# Nanobody substitutions against a BrnT family toxin

The target was a BrnT family toxin from Alphaproteobacteria.

Target sequence: MKIEYDPAKRQTNLETRGLDMAQAGEVFEDAHITVEDDRRDYGETRNITIGFLGGRMVVVAWTPRGTSHRIISMRKANEREQKAYGPVLGR

Starting nanobody, numbered sequentially along the chain: EVQLVESGGGLVQPGRSLTLSCAASGSISINYIMGWYRQAPGKQRELVAAISSGRTNYADSVKGRFTISRDNAKNSIYLQMNSLRPEDTALYYCARLNPLDGFKAYWGQGTQVTVSS

Backbone model:
């Protein structure tokens, strides 16, 4: 799987959240759930994936780019999300 | 607004099978996680099975015995319950989860499954 990202956003995400967007491939290769984010008209398809990076539940915002996934942001799942989606993901 | 209606519950003897159905009035497409939950008297509601776009997951207590499936054309999900045990006795709920709102869910009213001699 090919991963794309804005290098400046990768750095900010790493500095402020301790999560490296360049490693998002791991999220898609493990247990995960993807939904389309239709809360707004973003001018492009926006997807949300809930999965794991280094054993930590994360929420990844991304958009398709041909055969690549362009990562927009990544954050840690909050306690409510962990409780709701842990069982669904087998954790 | 989504309405979920469960059916197929009943009283059965241990070792027998039942199929639960859940018909939805709203979309159960790729944007939603569908699940079967159950609640026995005096216990918390627990996940039994979940299905999303191409992924299924099961509680350990039902693995190998229960199968969740989705029929998008009928806007429905199903739970095939085989080798039923008294411990499976519960009110079974269909749910639609919205990951974009981490705790917003639509629930059905439930269908009772009772496994007893």
């Amino acid at each position: 799987m090919k991963i794309e990202y804005d290098p400046a956003k990768r750095q900010t995400n790493l500095e402020t959240r301790g999560l490296d967007m360049a490693q998002a491939g791991e999220v898609f290769e493990d247990a995960h759930i993807t939904v389309e984010d239709d809360r707004r008209d973003y001018g492009e398809t926006r997807n949300i994936t809930i999965g794991f990076l280094g054993g930590r539940m994360v929420v990844v915002a991304w958009t398709p780019r041909g055969t690549s996934h362009r990562i927009i942001s990544m954050r840690k799942a909050n306690e409510r999300e962990q409780k709701a989606y842990g069982p669904v993901l087998g954790r | 607004e989504v309405q979920l209606v469960e059916s197929g519950g009943g009283l059965v003897q241990p070792g027998r099978s039942l199929t639960l159905s859940c018909a939805a009035s709203g979309s159960i497409s790729i944007n939603y996680i569908m699940g079967w939950y159950r609640q026995a008297p005096g216990k918390q509601r627990e996940l039994v099975a979940a299905i999303s776009s191409g992924r299924t997951n099961y509680a350990d207590s039902v693995k190998g015995r229960f199968t969740i499936s989705r029929d998008n054309a009928k806007n429905s999900i199903y739970l095939q319950m085989n080798s039923l045990r008294p411990e499976d006795t519960a009110l079974y709920y269909c749910a639609r989860l919205n990951p974009l709102d981490g705790f917003k869910a639509y629930w059905g009213q439930g269908t009772q499954v009772t496994v007893s001699s």

All structures and effects were computed, and none was measured experimentally.

## p.Leu100Asp

The substitution p.Leu100Asp, in the nanobody's CDR3, was expected to weaken binding. Neither this candidate nor the starting design could be placed reliably on the target, so no contacts explained the difference. The starting design remained the reference, the best design so far and the parent of the next candidate.

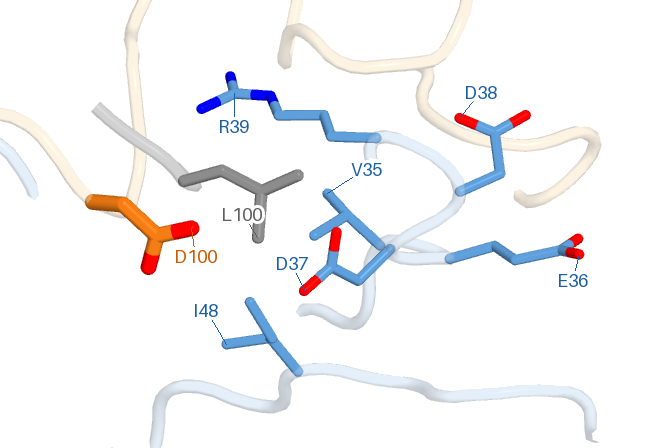
p.Leu100Asp, with the old side chain in gray, the new one in orange, and target Val35, Asp37, Arg39 and Ile48 among the residues in blue. Dashes in these pictures mark polar contacts in a single prediction; the description keeps to bonds found in a majority of the models.

## p.Leu100Ser

At the same position, p.Leu100Ser left predicted binding about unchanged. The binding geometry was again uncertain, so this said little about what the position preferred in a formed interface. Leucine was kept.

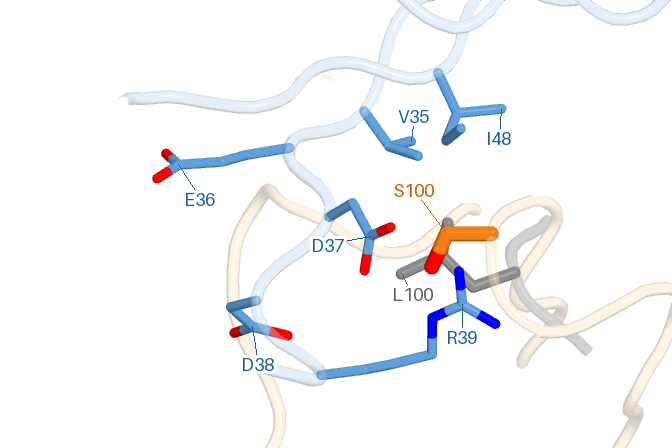
p.Leu100Ser beside target residues Val35 to Arg39 and Ile48.

## p.Ile33Lys

Per the model, p.Ile33Lys in CDR1 probably lowered affinity for the target. It exchanged a branched hydrocarbon for a long, positively charged side chain, but without a dependable complex for either design, the loss could not be traced to a contact. The reference stood.

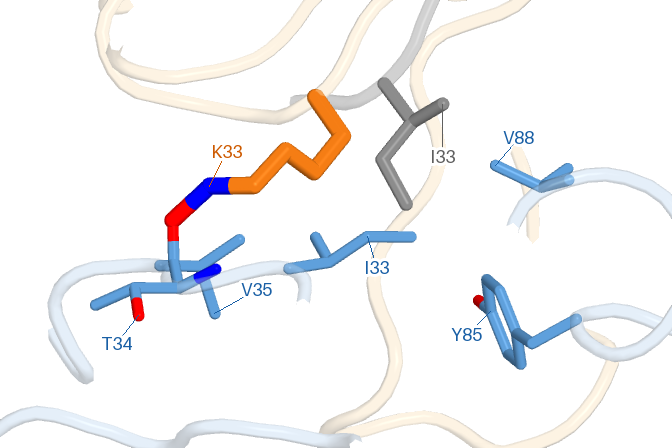
The nanobody's p.Ile33Lys near target Ile33, Tyr85 and Val88.

## p.Phe103Gly

The computed verdict on p.Phe103Gly, in CDR3, was strongly beneficial. With phenylalanine the nanobody had no settled placement, whereas with glycine it had one, in which residue 103 just grazed target helix residues Arg80, Glu81, Ala84 and Tyr85. Removing the ring plausibly let the loop approach this helix, and glycine's backbone freedom may also have helped. This candidate became the reference.

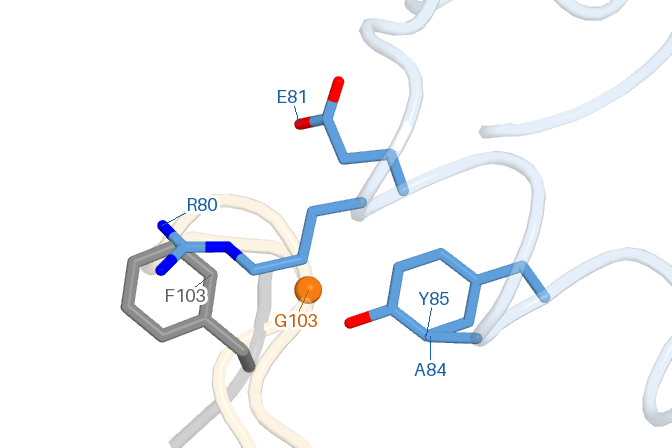
p.Phe103Gly facing target Arg80, Glu81, Ala84 and Tyr85.

## p.Gly103Ile

The p.Gly103Ile candidate was expected to bind more weakly than the reference. Isoleucine pressed against target Arg80, Glu81 and Ala84, which glycine had only skimmed, but the backbone of nanobody Asn98 lost its hydrogen bond to target Tyr85. The added bulk may have displaced the loop, costing more than the packing returned. Glycine stayed.

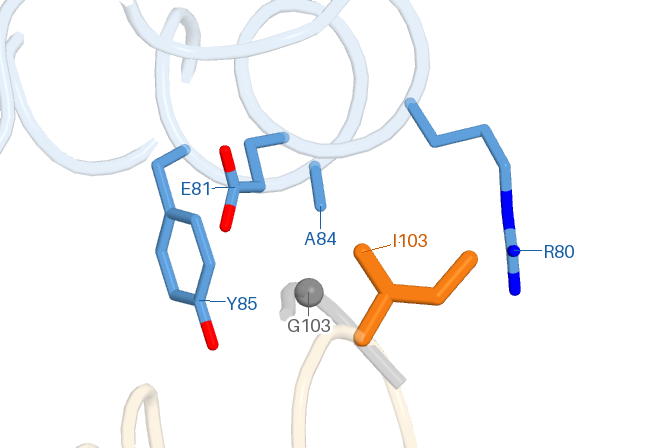
p.Gly103Ile with target Arg80, Glu81, Ala84 and Tyr85.

## p.Pro99Glu

In CDR3, p.Pro99Glu greatly weakened predicted binding and was dropped. Proline had rested on target Val35, Ile50 and Tyr85, while the glutamate candidate had no reliable placement. A likely reason was the cost of stripping water from a carboxylate to set it against this largely nonpolar patch.

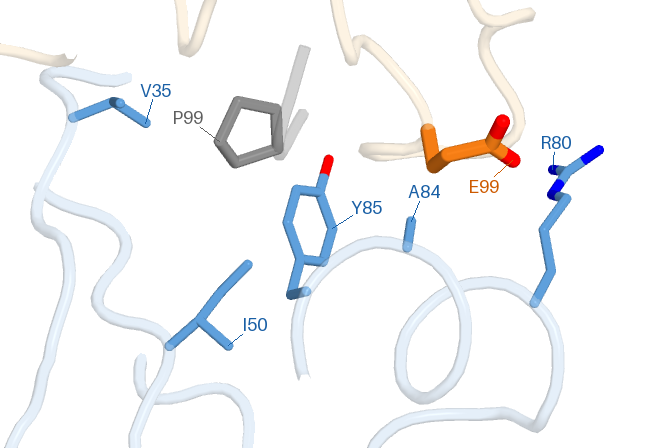
p.Pro99Glu overlaid on the reference pose, near target Val35, Ile50 and Tyr85.

## p.Gly103Trp

According to the model, p.Gly103Trp probably lowered affinity sharply. Glycine's light contact with the target helix gave way to a complex that could not be modelled with confidence. As with the original phenylalanine, there seemed to be no room for an aromatic ring. The reference was unchanged.

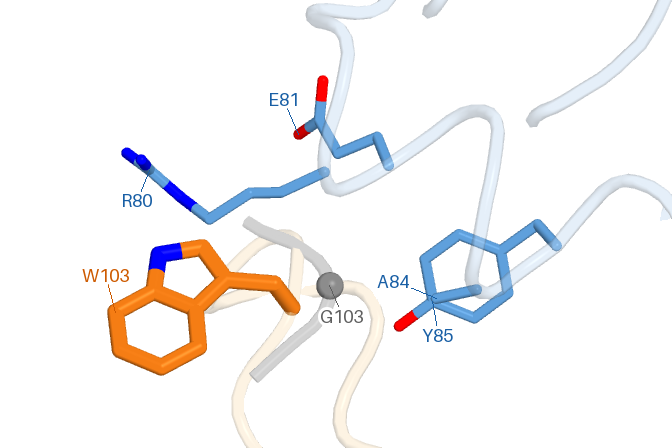
p.Gly103Trp alongside target Arg80, Glu81, Ala84 and Tyr85.

## p.Asn31Tyr

The CDR1 substitution p.Asn31Tyr was computed to be detrimental. Asparagine had lain against target Val35 and Glu36 and formed hydrogen bonds to the Glu36 backbone and to Asp38. Tyrosine touched and hydrogen-bonded to Glu36 but gave up Val35 and Asp38. The short amide appeared to fit this end of the target strand better, and it was retained.

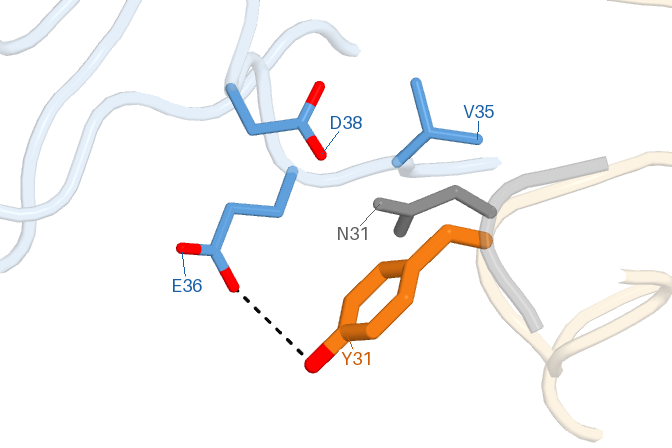
p.Asn31Tyr next to target Val35, Glu36 and Asp38.

## p.Asn31Gly

The substitution p.Asn31Gly was expected to weaken binding. Glycine had only a faint contact with target Val35, and the hydrogen bonds to Glu36 and Asp38 were gone. Together with the tyrosine result, this suggested that asparagine's particular polar contacts mattered. The candidate was set aside.

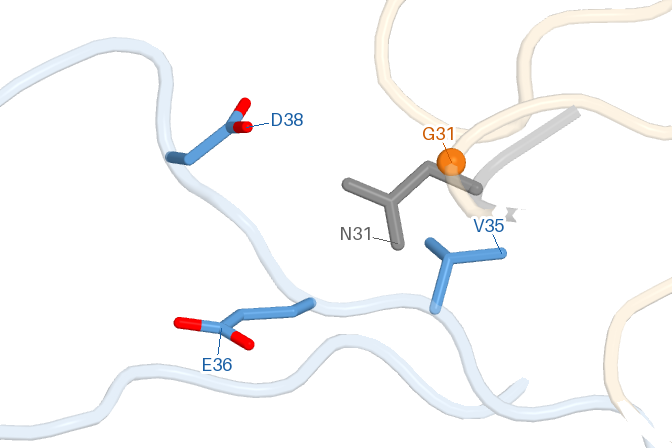
p.Asn31Gly with target Val35, Glu36 and Asp38.

## p.Pro99Met

The p.Pro99Met substitution left modelled binding much as it was. Methionine kept proline's contacts with target Val35, Ile50 and Tyr85 and also reached target Ile33. The backbone hydrogen bond to Tyr85 moved from nanobody Asn98 to Gly103, and nanobody Leu97 stopped packing against that tyrosine. Compared with glutamate, this implied that nonpolar character mattered more than proline's ring. With no clear gain, proline stayed.

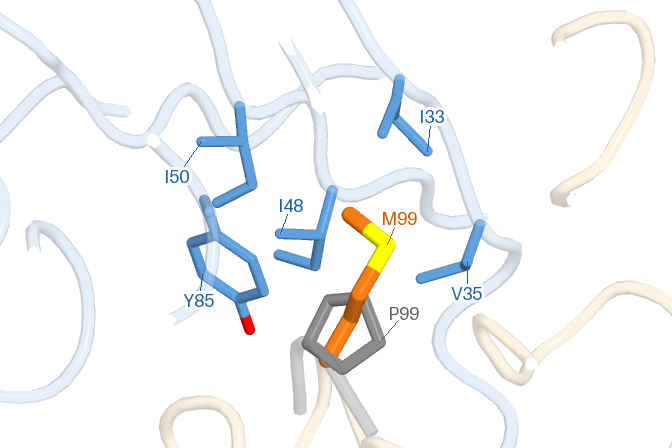
p.Pro99Met among target Ile33, Val35, Ile48, Ile50 and Tyr85.

## p.Leu97Ile

Per the model, p.Leu97Ile in CDR3 probably boosted affinity. Leucine had contacted target Ala84 and Tyr85, while isoleucine contacted only Tyr85. The nanobody's backbone hydrogen bond to Tyr85 shifted from Asn98 to Gly103, and its Pro99 came away from target Ile50. Branching nearer the backbone may have seated the loop better, but the contacts did not settle the cause, since the same hydrogen bond shift had accompanied p.Pro99Met without benefit. This candidate became the reference.

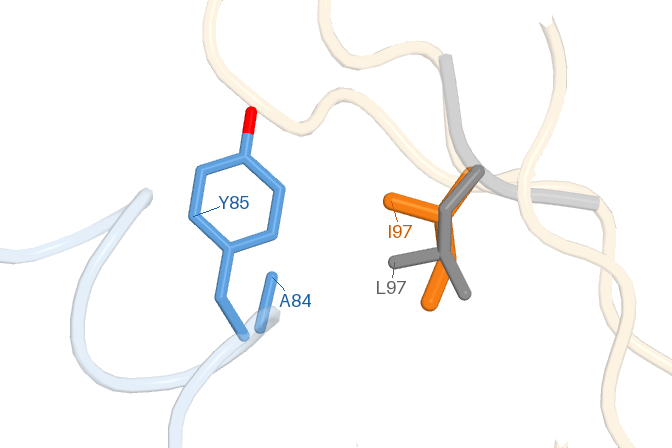
p.Leu97Ile beside target Ala84 and Tyr85.

## p.Ile33Val

The predicted verdict on p.Ile33Val was strongly detrimental. The nanobody's isoleucine had nestled against target Ile33, Tyr85 and Val88. Valine, one carbon smaller, no longer reached Tyr85, and the backbone hydrogen bond from nanobody Gly103 to that tyrosine also disappeared. The extra reach may have helped hold Tyr85 between CDR1 and CDR3. Isoleucine was kept.

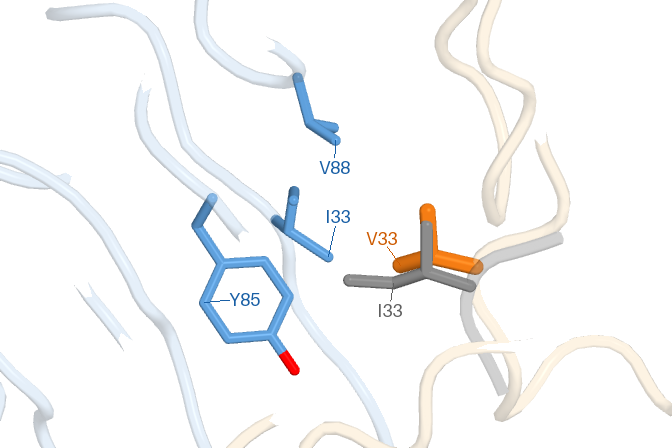
The nanobody's p.Ile33Val with target Ile33, Tyr85 and Val88.

## p.Gly103Leu

The substitution p.Gly103Leu was expected to weaken binding severely. Glycine's backbone had been hydrogen-bonded to target Tyr85, whereas leucine yielded no trustworthy complex. Crowding at the helix was again the likely cause, although size alone did not explain why isoleucine had cost less in an earlier reference. The candidate was discarded.

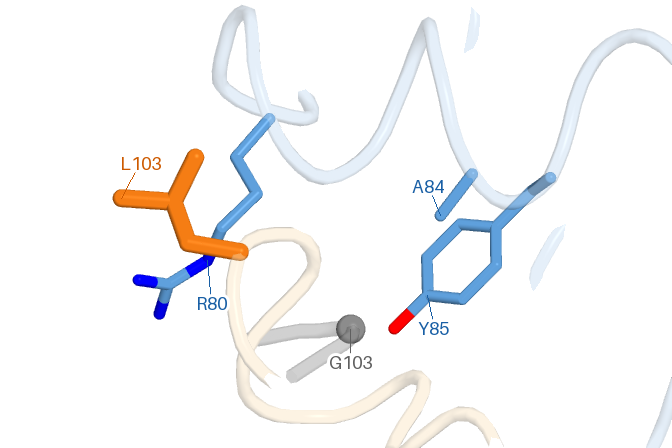
p.Gly103Leu superposed on the reference pose, near target Arg80, Ala84 and Tyr85.

## p.Ile30Ser

In CDR1, p.Ile30Ser strengthened predicted binding to the target. Both residues merely brushed target Val35, so direct contacts did not account for the gain. A small polar residue may have suited this peripheral position, or favored a useful loop shape next to nanobody Asn31. The substitution was carried into the reference.

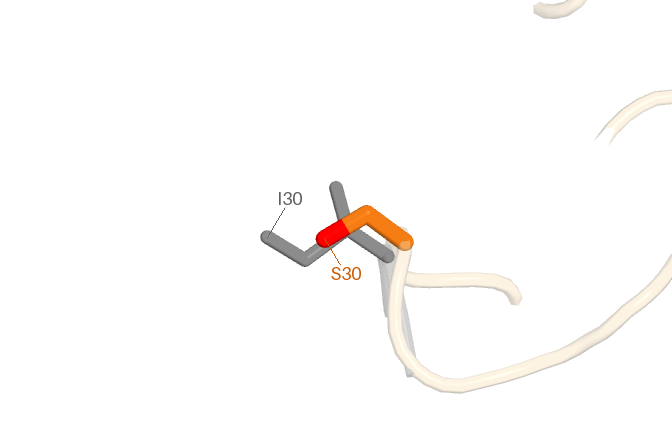
p.Ile30Ser, with no target residue near enough to be drawn.

## p.Gly102Trp

By the model's estimate, p.Gly102Trp in CDR3 probably did not alter affinity. Tryptophan preserved glycine's backbone hydrogen bond to target Arg80 and added packing against target Arg75 and Glu81, while nanobody Pro99 gained contact with target Tyr85. This position apparently had room that its neighbor 103 lacked, but filling it brought no clear advantage. Glycine remained.

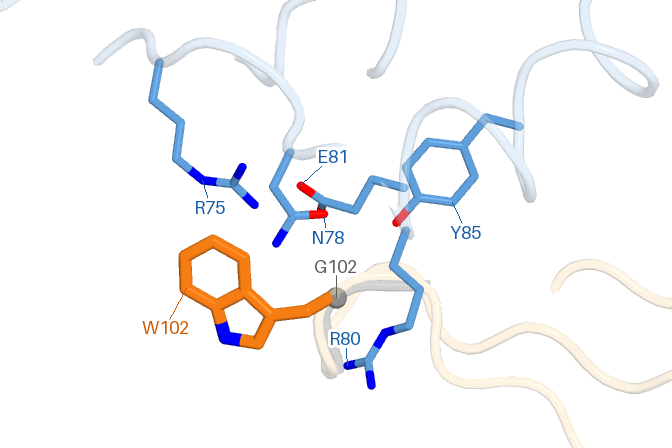
p.Gly102Trp near target Arg75, Arg80 and Glu81.

## p.Asn98Tyr

The CDR3 candidate p.Asn98Tyr was judged detrimental in the prediction. Asparagine had lightly touched target Tyr85, and tyrosine instead grazed target Arg39. Nanobody Pro99 gained packing against Tyr85, but nanobody Asn31 lost its hydrogen bond to the target's Glu36 backbone. The cost may therefore have arisen indirectly, in CDR1. The reference was retained.

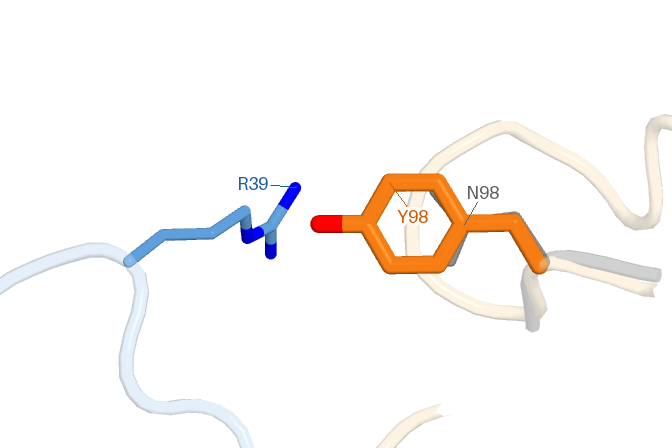
p.Asn98Tyr beside target Arg39.

## p.Leu100Asp in the updated reference

Made in the current reference, p.Leu100Asp was expected to weaken binding greatly. Leucine had lain against target Val35, Asp37, Arg39 and Ile48, with its backbone hydrogen-bonded to Arg39. The aspartate candidate could not be positioned reliably. It presumably gave up hydrophobic packing and brought a negative charge close to Asp37, which the nearby arginine did not offset. Leucine stayed.

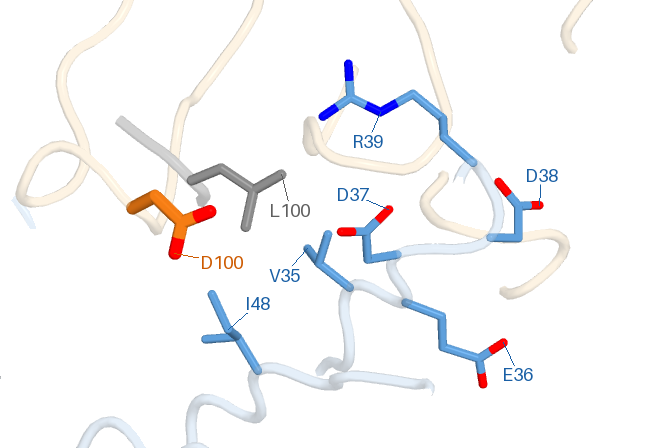
p.Leu100Asp with target Val35, Asp37, Arg39 and Ile48.

## p.Ile30Ser/p.Leu97Ile/p.Phe103Gly

The best design overall carried p.Ile30Ser/p.Leu97Ile/p.Phe103Gly. It was predicted to bind far better than the start, and its interface was modelled with confidence.

Final sequence: EVQLVESGGGLVQPGRSLTLSCAASGSISSNYIMGWYRQAPGKQRELVAAISSGRTNYADSVKGRFTISRDNAKNSIYLQMNSLRPEDTALYYCARINPLDGGKAYWGQGTQVTVSS

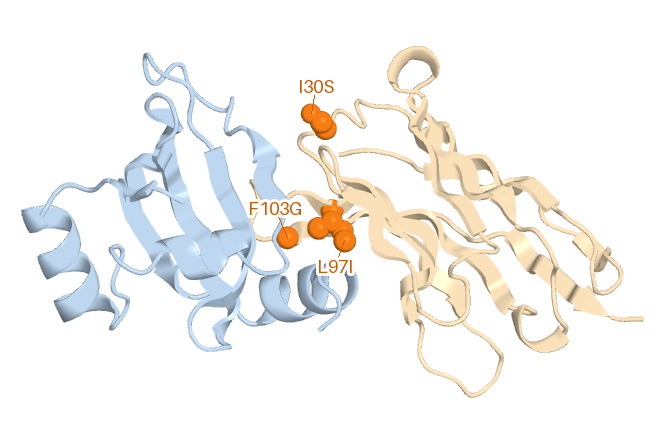
The final complex, with the target in pale blue, the nanobody in pale orange and p.Ile30Ser/p.Leu97Ile/p.Phe103Gly as orange spheres.

The predictions favored nonpolar side chains on the target's hydrophobic strand and helix surface. Nanobody Ile33 bridged target Ile33, Tyr85 and Val88, and even valine was a poor replacement. Position 99 accepted proline or methionine over target Val35. Leu100 covered target Val35 and Ile48; serine had matched it only in the poorly placed starting design. Nanobody Leu47, Ala50 and Asn57 met target Pro87 or Val88 but were never varied.

Hydrogen bonds flanked this core. Nanobody Asn31 was preferred for reaching target Glu36 and Asp38, while CDR3 used its backbone, with Asp101 and Gly102 bonding to target Arg80 and Gly103 to target Tyr85. Glycine was the best residue tried at 103. Isoleucine at 97 and serine at 30 were also favored, for less evident reasons.

The predictions argued against bulky side chains at nanobody position 103, acidic residues at 99 or 100, lysine or valine at 33, tyrosine or glycine at 31, and tyrosine at 98. They favored a close, uncrowded fit around target Tyr85, and added contact alone did not make a design better.